The RelE/ParE family toxin of a Flavobacterium type II toxin-antitoxin system posed a problem of mixed chemistry. Its site combined a strand, with backbone groups available for hydrogen bonding, and helices on which hydrophobic side chains lay among charged and polar ones. An antibody Fv had to cover the greasy surface without leaving buried polar groups unpartnered. All structures and binding effects described here were computed, and none was measured in a laboratory.

Target sequence: MIRKVIISSKAQNSLVEIAGYIENKFSVNARIIFMKKFRDSVLIASENPKIFPLSLNDKKLHKCVVTKQTSFLYKFNPTKLEIISIFDTRQNPNKIKKDIK

Starting Fv: VH: EVQLVESGGGLVQPGGSLRLSCAASGFNLNYYTIHWVRQAPGKGLEWVASIYLKYGTTYYADSVKGRFTISADTSKNTAYLQMNSLRAEDTAVYYCARGGAFPGDFFISLQYWGQGTLVTVSS VL: DIQMTQSPSSLSASVGDRVTITCRASQSIEYGLAWYQQKPGKAPKLLIYSTIFYQSGVPSRFSGSRSGTDFTLTISSLQPEDFATYYCQQYRSNRITFGQGTKVEIK

Predicted complex (target, then binder):
């Protein structure tokens, strides 16, 4: 059973910035692979959200590691999974965590 | 907040021209795809054109290729649709919409839409 | 171009009914499908994208599913505000395409 996934506007903006960073630093193909990994990770979390641990920084949220450098934080109930934030340490992790206006 | 506002519609004779504008606010136009989608009275949605400004790439429906030109001005955060050689079958409400961030990226679709501007092509 | 065959073109239903709308893609589009709701005189509104992602505020009665190239929008218990026209749209290709639409009317 796959939960319905909602992604916040701040998390969407972060994803765009991270994907853009990966493309500029590495390649278009690296961005495509990253986006596929992100979607695959979201599918896994939406089916089995307890498989990923609670975040050390916020015990109300779970953390899914997408790549060594990119993770997303989420909360869930029986029918929904909500992605609250997405961050990548290669870009500017403090900017991503603090404010993605 | 993200907003898109279309303008420039009106009544025009066959063979005439109009330029539609899509003023964007709340996001950087350079990081997203802008699409024009039209809807003839009582009909379904028809994609018209797309622009990915970062790469300078454009795509057109076959029904408008060679007659319509999509463009953008990042300094004004505005996209445009130049419509030439207009025909009666181009009569429609024209919407602009914000799509995904990258060509070939099928994560985000047409998430934000304007309210549309009516183009009527009639003698 | 990728064709989206949407069915039915219209249906009549009562409040509380389960409604199912289907789109078939002419080739694999993976998860690159979105669903829109449009009410008369209004712009389309995105409901579901990338098959499993939902816009904030979409009621829980709306769900999307995929089986190969067949995609389904389901309304589990139709409400008065759900009478509208629904469109699927593929965006696996840069040349995006819409289904023909399904008008959901009150019986």

Residues were numbered sequentially along each chain, and the starting Fv served as the first lead.

Round one changed heavy-chain Phe102 to Glu and Pro103 to Tyr, and light-chain Tyr54 to His. Phe102 had rested on the toxin's Ala19, Gly20 and Arg31, Pro103 had grazed Arg31, and Tyr54 had lain against toxin Lys4 while pairing backbones with Val5. With these changes, predicted binding fell sharply. No reliable pose emerged, so contacts could not explain the loss.

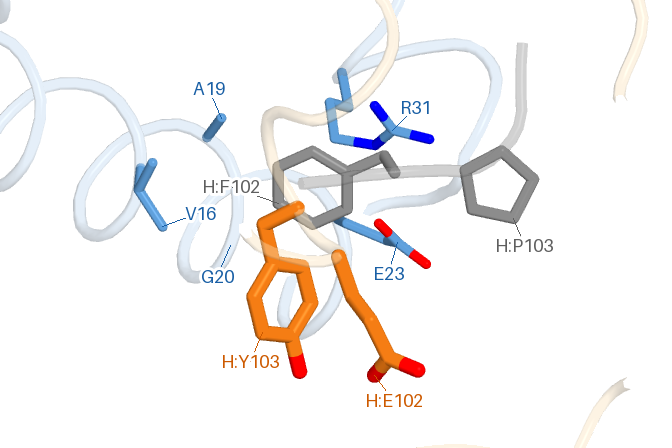
Heavy-chain Phe102 to Glu and Pro103 to Tyr near toxin Ala19, Gly20 and Arg31, with old side chains gray, new ones orange and toxin residues blue. The close-ups each come from a single predicted structure, whose polar contacts are dashed; the discussion ignores those that don't recur across predictions.

Round two changed heavy-chain Lys54 to Glu, and light-chain Tyr31 to Met and Phe53 to His. On the toxin, Lys54 had brushed Glu23 and Asn24, Tyr31 had touched Leu43, and Phe53 had covered Val5, Ile7 and Val42. The computed verdict was a badly impaired binder. Without a dependable model, charge repulsion at Glu23 and lost hydrophobic packing remained conjectures.

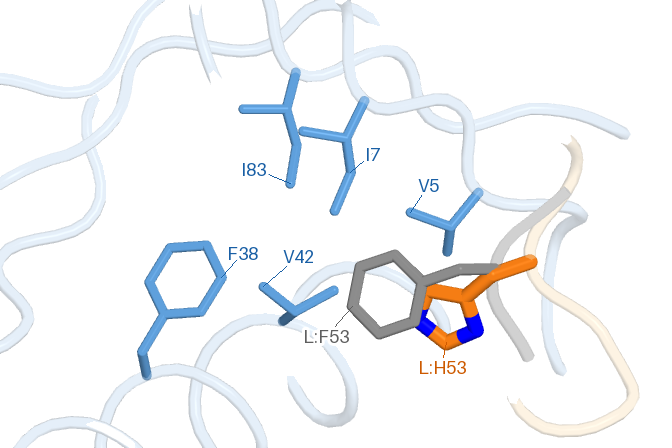
Light-chain Phe53 to His near toxin Val5, Ile7 and Val42.

Round three changed heavy-chain Asp105 to Ala and Phe107 to Tyr, and light-chain Ser56 to Ile. Asp105 had touched toxin Met35, Phe107 had met toxin Ile7, Leu15, Met35 and Phe38, and Ser56 had skimmed toxin Ile6. Grafting these onto the current lead loosened its predicted grip. Ala105 left Met35, and Tyr107 kept only Leu15 and Met35, perhaps because a hydroxyl suited this greasy patch poorly.

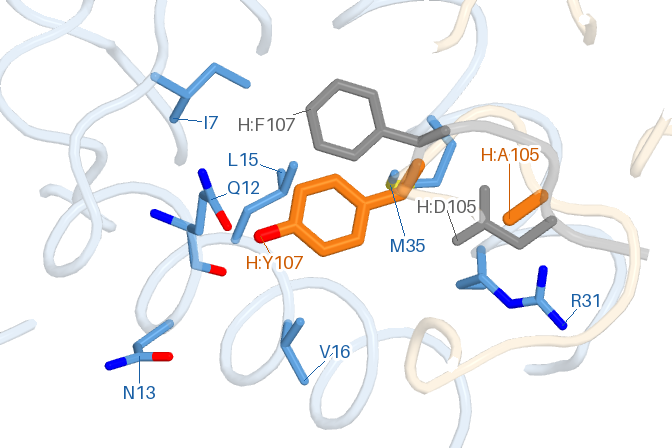
Heavy-chain Phe107 to Tyr and Asp105 to Ala near toxin Ile7, Leu15, Arg31 and Met35.

Round four changed heavy-chain Phe102 to Ser and Phe107 to Trp, and light-chain Phe53 to Val, replacing rings that had sat by toxin Arg31, Leu15 and Val42, respectively. Computationally, the variant bound comparably to the current lead, which was retained. Ser102 only grazed Arg31 and Val53 held only toxin Val5, but Trp107 extended to toxin Arg39 and Val42. The larger indole may have covered ground that valine vacated.

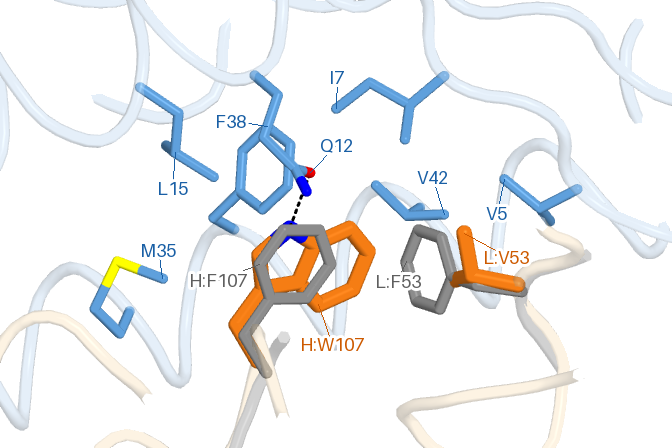
Heavy-chain Phe107 to Trp and light-chain Phe53 to Val near toxin Val5, Leu15, Phe38 and Val42.

Round five changed heavy-chain Tyr32 to Met and Ile108 to Leu, and light-chain Phe53 to Ile. On the toxin, Tyr32 had hydrogen-bonded to Asn13 and touched Val16, Ile108 had met Gln12, and Phe53 had reached from the strand to Val42. Once these were made, predicted binding went down. The Asn13 bond and those Gln12 and Val42 contacts disappeared, and any of these losses could have contributed.

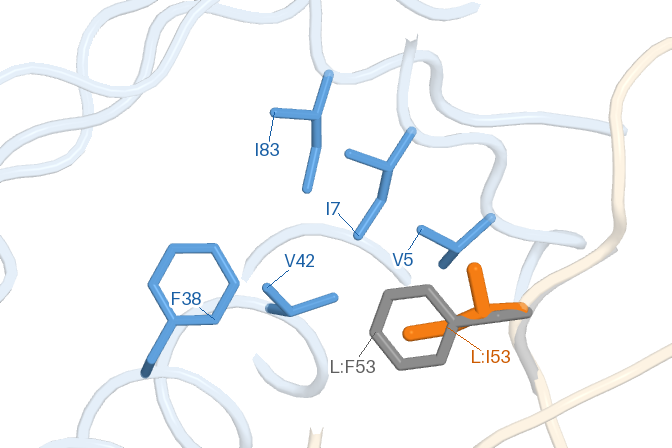
Light-chain Phe53 to Ile near toxin Val5, Ile7 and Val42.

Round six changed heavy-chain Asn28 to Thr, and light-chain Tyr31 to Asp and Ile52 to His. Asn28 had made no lasting contact, Tyr31 and Ile52 had shared toxin Leu43, and Ile52 had also touched toxin Ile2 and paired backbones with Val5. The modelled verdict was an improved binder, and all three changes were carried forward. His52 preserved the isoleucine's contacts, while Thr28 and Asp31 made no steady ones. Elsewhere, heavy-chain Lys54 gained a salt bridge to toxin Glu23 and heavy-chain Tyr55 reached toxin Val28, so the benefit may have been indirect.

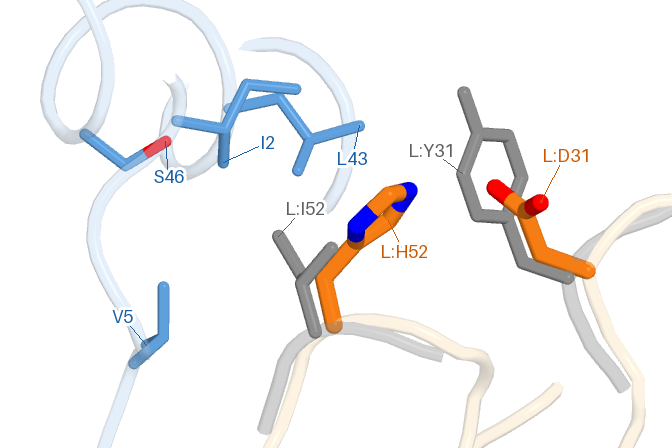
Light-chain Ile52 to His and Tyr31 to Asp near toxin Ile2, Val5 and Leu43.

Round seven changed heavy-chain Tyr31 to Lys and Phe106 to Pro, and light-chain Ile96 to Leu. Tyr31 had hydrogen-bonded to toxin Asn24, Phe106 had leaned on toxin Arg39, and Ile96 had lacked a steady partner. The graft left the predicted grip about the same and was not kept. Lys31 formed a salt bridge with toxin Glu17, possibly offsetting the loss of the Phe106 contact and of the bridge to toxin Glu23.

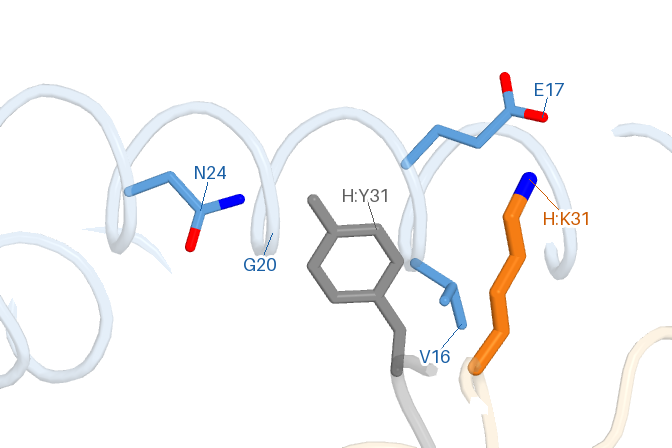
Heavy-chain Tyr31 to Lys near toxin Glu17 and Asn24.

Round eight changed heavy-chain Asp105 and Phe106 and light-chain Tyr54, each to Trp. In the current lead, Asp105 had a salt bridge to toxin Arg31, contact with Met35 and a backbone hydrogen bond to Arg39; Phe106 touched Arg39, and Tyr54 toxin Lys4 and Val5. In computation, the variant bound less well than the current lead. Trp106 and Trp54 kept their predecessors' contacts, but Trp105 merely rested on Arg39. Added bulk may have been a poor exchange for a charge pair.

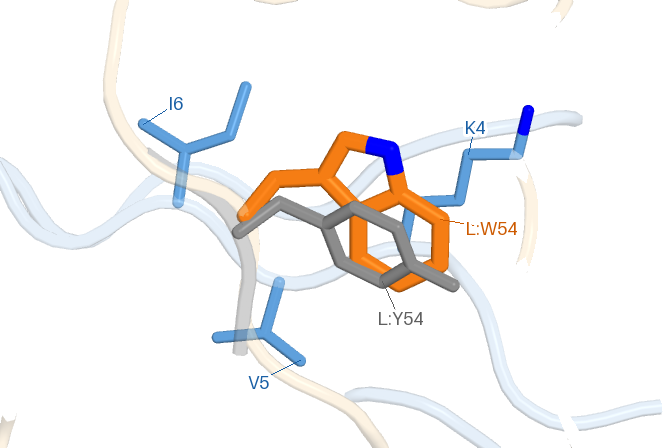
Light-chain Tyr54 to Trp near toxin Lys4, Val5 and Ile6.

Round nine changed heavy-chain Phe102 to Val, and light-chain Tyr49 to His and Ser56 to Phe. On the toxin, Phe102 had covered Val28 and Arg31, Tyr49 had brushed Ile7 and Gln12, and Ser56 had grazed Ile6. With these in place, predicted binding dropped steeply. Phe56 settled against Ile6, but Val102 lost Val28 and the bridge to toxin Glu23 broke. Since serine had been tolerated at 102 in another combination, losing the ring seemed an incomplete explanation.

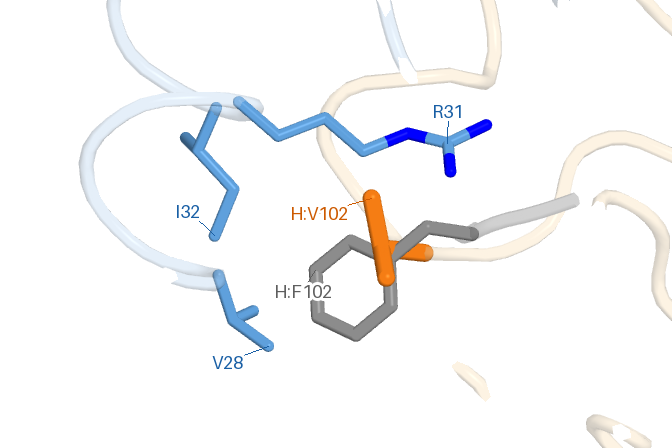
Heavy-chain Phe102 to Val near toxin Val28, Arg31 and Ile32.

Round ten changed heavy-chain Ala101 to Gln, Asp105 to Ile and Phe107 to Val. Ala101 had no stable contact, Asp105 had paired with toxin Arg31, and Phe107 had touched toxin Gln12, Leu15, Val16 and Met35. The predicted verdict was an impaired binder. Gln101 reached Val16, but Ile105 disengaged and Val107 only skimmed Met35. Isoleucine could not pair with arginine, and valine was probably too short for the patch.

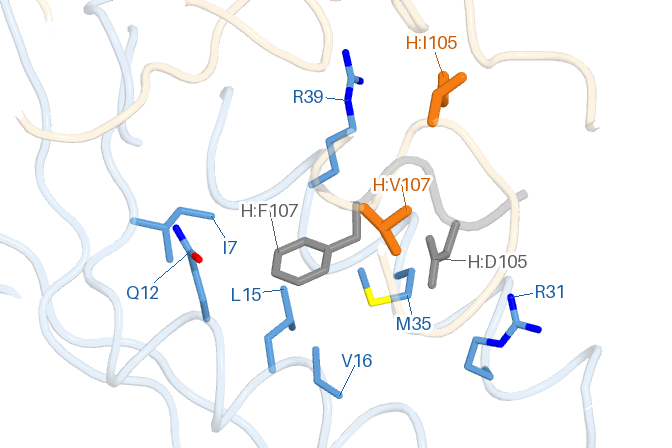
Heavy-chain Phe107 to Val and Asp105 to Ile near toxin Leu15, Arg31, Met35 and Arg39.

Round eleven changed heavy-chain Tyr52 to Lys and Phe106 to Asn, and light-chain Phe53 to Leu. On the toxin, Tyr52 had hydrogen-bonded to Glu23, Phe106 had met Arg39, and Phe53 had spanned Val5, Ile7 and Val42. Adding these to the current lead weakened its modelled hold. Lys52 found no steady partner, Asn106 scarcely reached Arg39, and Leu53 retained only Val5, suggesting a cost spread over several positions.

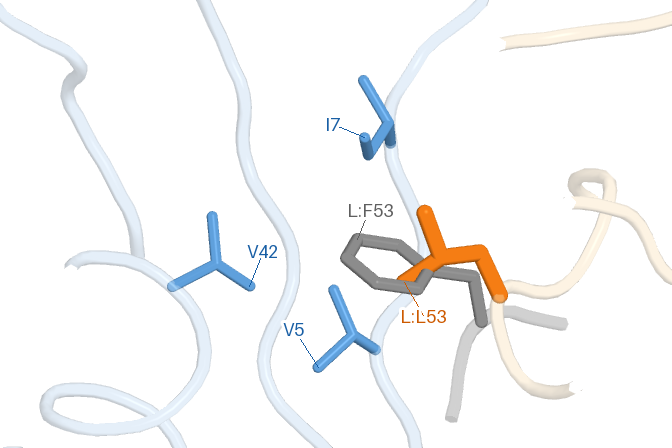
Light-chain Phe53 to Leu near toxin Val5, Ile7 and Val42.

Round twelve changed heavy-chain Tyr31 to Leu, and light-chain His52 to Met and Tyr54 to Gln. Tyr31 had bonded to toxin Asn24; His52 had touched toxin Ile2 and Leu43, and Tyr54 toxin Lys4, both pairing backbones with Val5. Computed binding compared unfavorably with that of the current lead. Leu31 moved to toxin Val16, Met52 kept only Leu43, and Gln54 kept only its backbone bond. A frayed hold on the strand was a plausible cause.

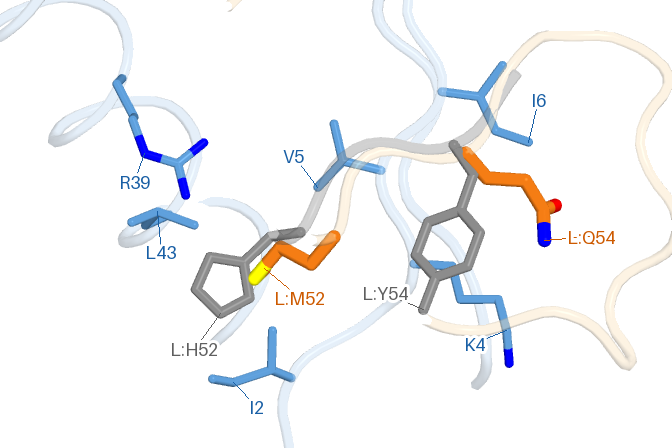
Light-chain His52 to Met and Tyr54 to Gln near toxin Ile2, Lys4, Val5 and Leu43.

Round thirteen changed heavy-chain Phe107 to Tyr, and light-chain Phe53 to Leu and Tyr54 to Phe. Phe107 had occupied the patch around toxin Leu15 and Met35, while the other two had lined the strand. When these were made, predicted binding plunged. Phe54 kept the tyrosine's contacts, Tyr107 shifted from Met35 toward toxin Phe38 and Arg39, and Leu53 again held only toxin Val5. Unlike tryptophan earlier, Tyr107 did not reach toxin Val42 and so may have failed to compensate.

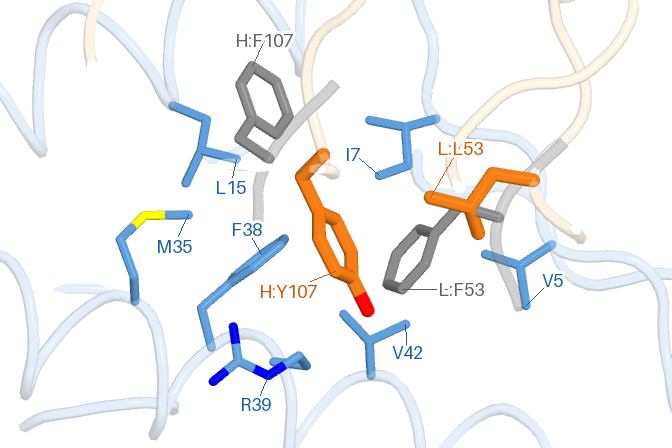
Heavy-chain Phe107 to Tyr and light-chain Phe53 to Leu near toxin Val5, Ile7, Leu15 and Val42.

Round fourteen changed heavy-chain Tyr32 to Arg, and light-chain Phe53 to Leu and Tyr54 to Met. Tyr32 had rested on toxin Val16, and the light-chain pair had covered toxin Lys4, Val5, Ile7 and Val42. The computed verdict was a severely impaired binder. The complex was too uncertain to reveal why.

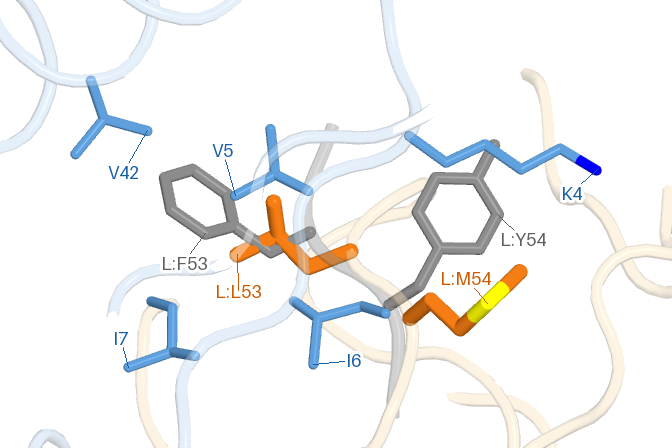
Light-chain Tyr54 to Met and Phe53 to Leu near toxin Lys4, Val5, Ile7 and Val42.

Round fifteen changed heavy-chain Leu29 to Phe, Phe107 to Leu and Ile108 to Ser. Leu29 had made no lasting contact, Phe107 had touched toxin Gln12, Leu15, Val16 and Met35, and Ile108 had met Gln12. Grafting these onto the current lead tightened its predicted grip, and all three were kept. Phe29 and Ser108 had no steady toxin partners, Leu107 held Leu15 and Met35, and neighbouring heavy-chain Phe106 spread onto toxin Ile7, Leu15 and Met35. Smaller side chains may have made room for that ring, though no single change could be credited.

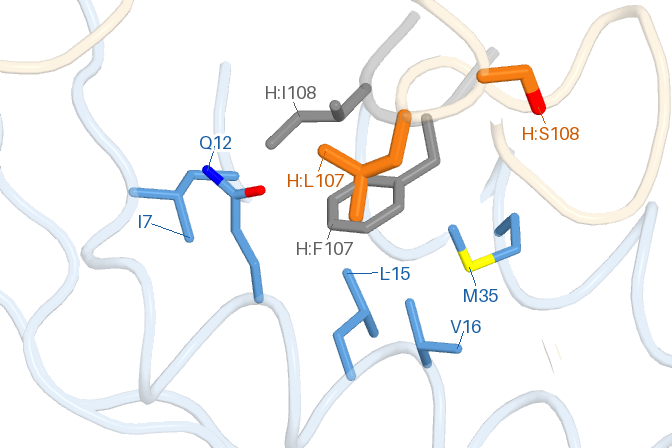
Heavy-chain Phe107 to Leu and Ile108 to Ser near toxin Ile7, Gln12, Leu15 and Met35.

The best design combined the changes of rounds six and fifteen. It had a confidently modelled interface and was predicted to bind far better than the starting Fv.

Final Fv: VH: EVQLVESGGGLVQPGGSLRLSCAASGFTFNYYTIHWVRQAPGKGLEWVASIYLKYGTTYYADSVKGRFTISADTSKNTAYLQMNSLRAEDTAVYYCARGGAFPGDFLSSLQYWGQGTLVTVSS VL: DIQMTQSPSSLSASVGDRVTITCRASQSIEDGLAWYQQKPGKAPKLLIYSTHFYQSGVPSRFSGSRSGTDFTLTISSLQPEDFATYYCQQYRSNRITFGQGTKVEIK

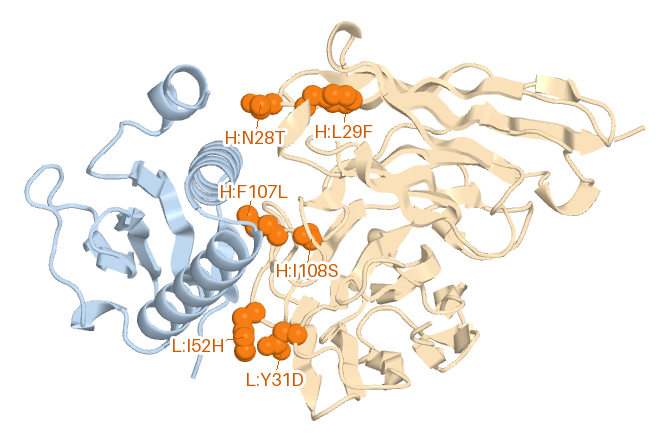
The whole final complex, with the toxin pale blue, the binder pale orange and side chains that differ from the start as orange spheres.

Because changes always came in groups, preferences at single positions remained inferences. Along the toxin's strand, the predictions favored backbone pairing of light-chain His52 and Tyr54 with Val5, and light-chain Phe53 across Val5, Ile7 and Val42. Over toxin Leu15 and Met35, they favored hydrophobic side chains of adequate reach, best supplied by heavy-chain Phe106 and Leu107. Around this core, the best model matched charges: heavy-chain Asp105 with toxin Arg31, heavy-chain Lys54 with toxin Glu23, and light-chain Asp31 with toxin Arg39. The predictions disfavored combinations that replaced heavy-chain Asp105 or light-chain Tyr54, put tyrosine or valine at heavy-chain 107, or shrank light-chain Phe53 without another side chain covering toxin Val42.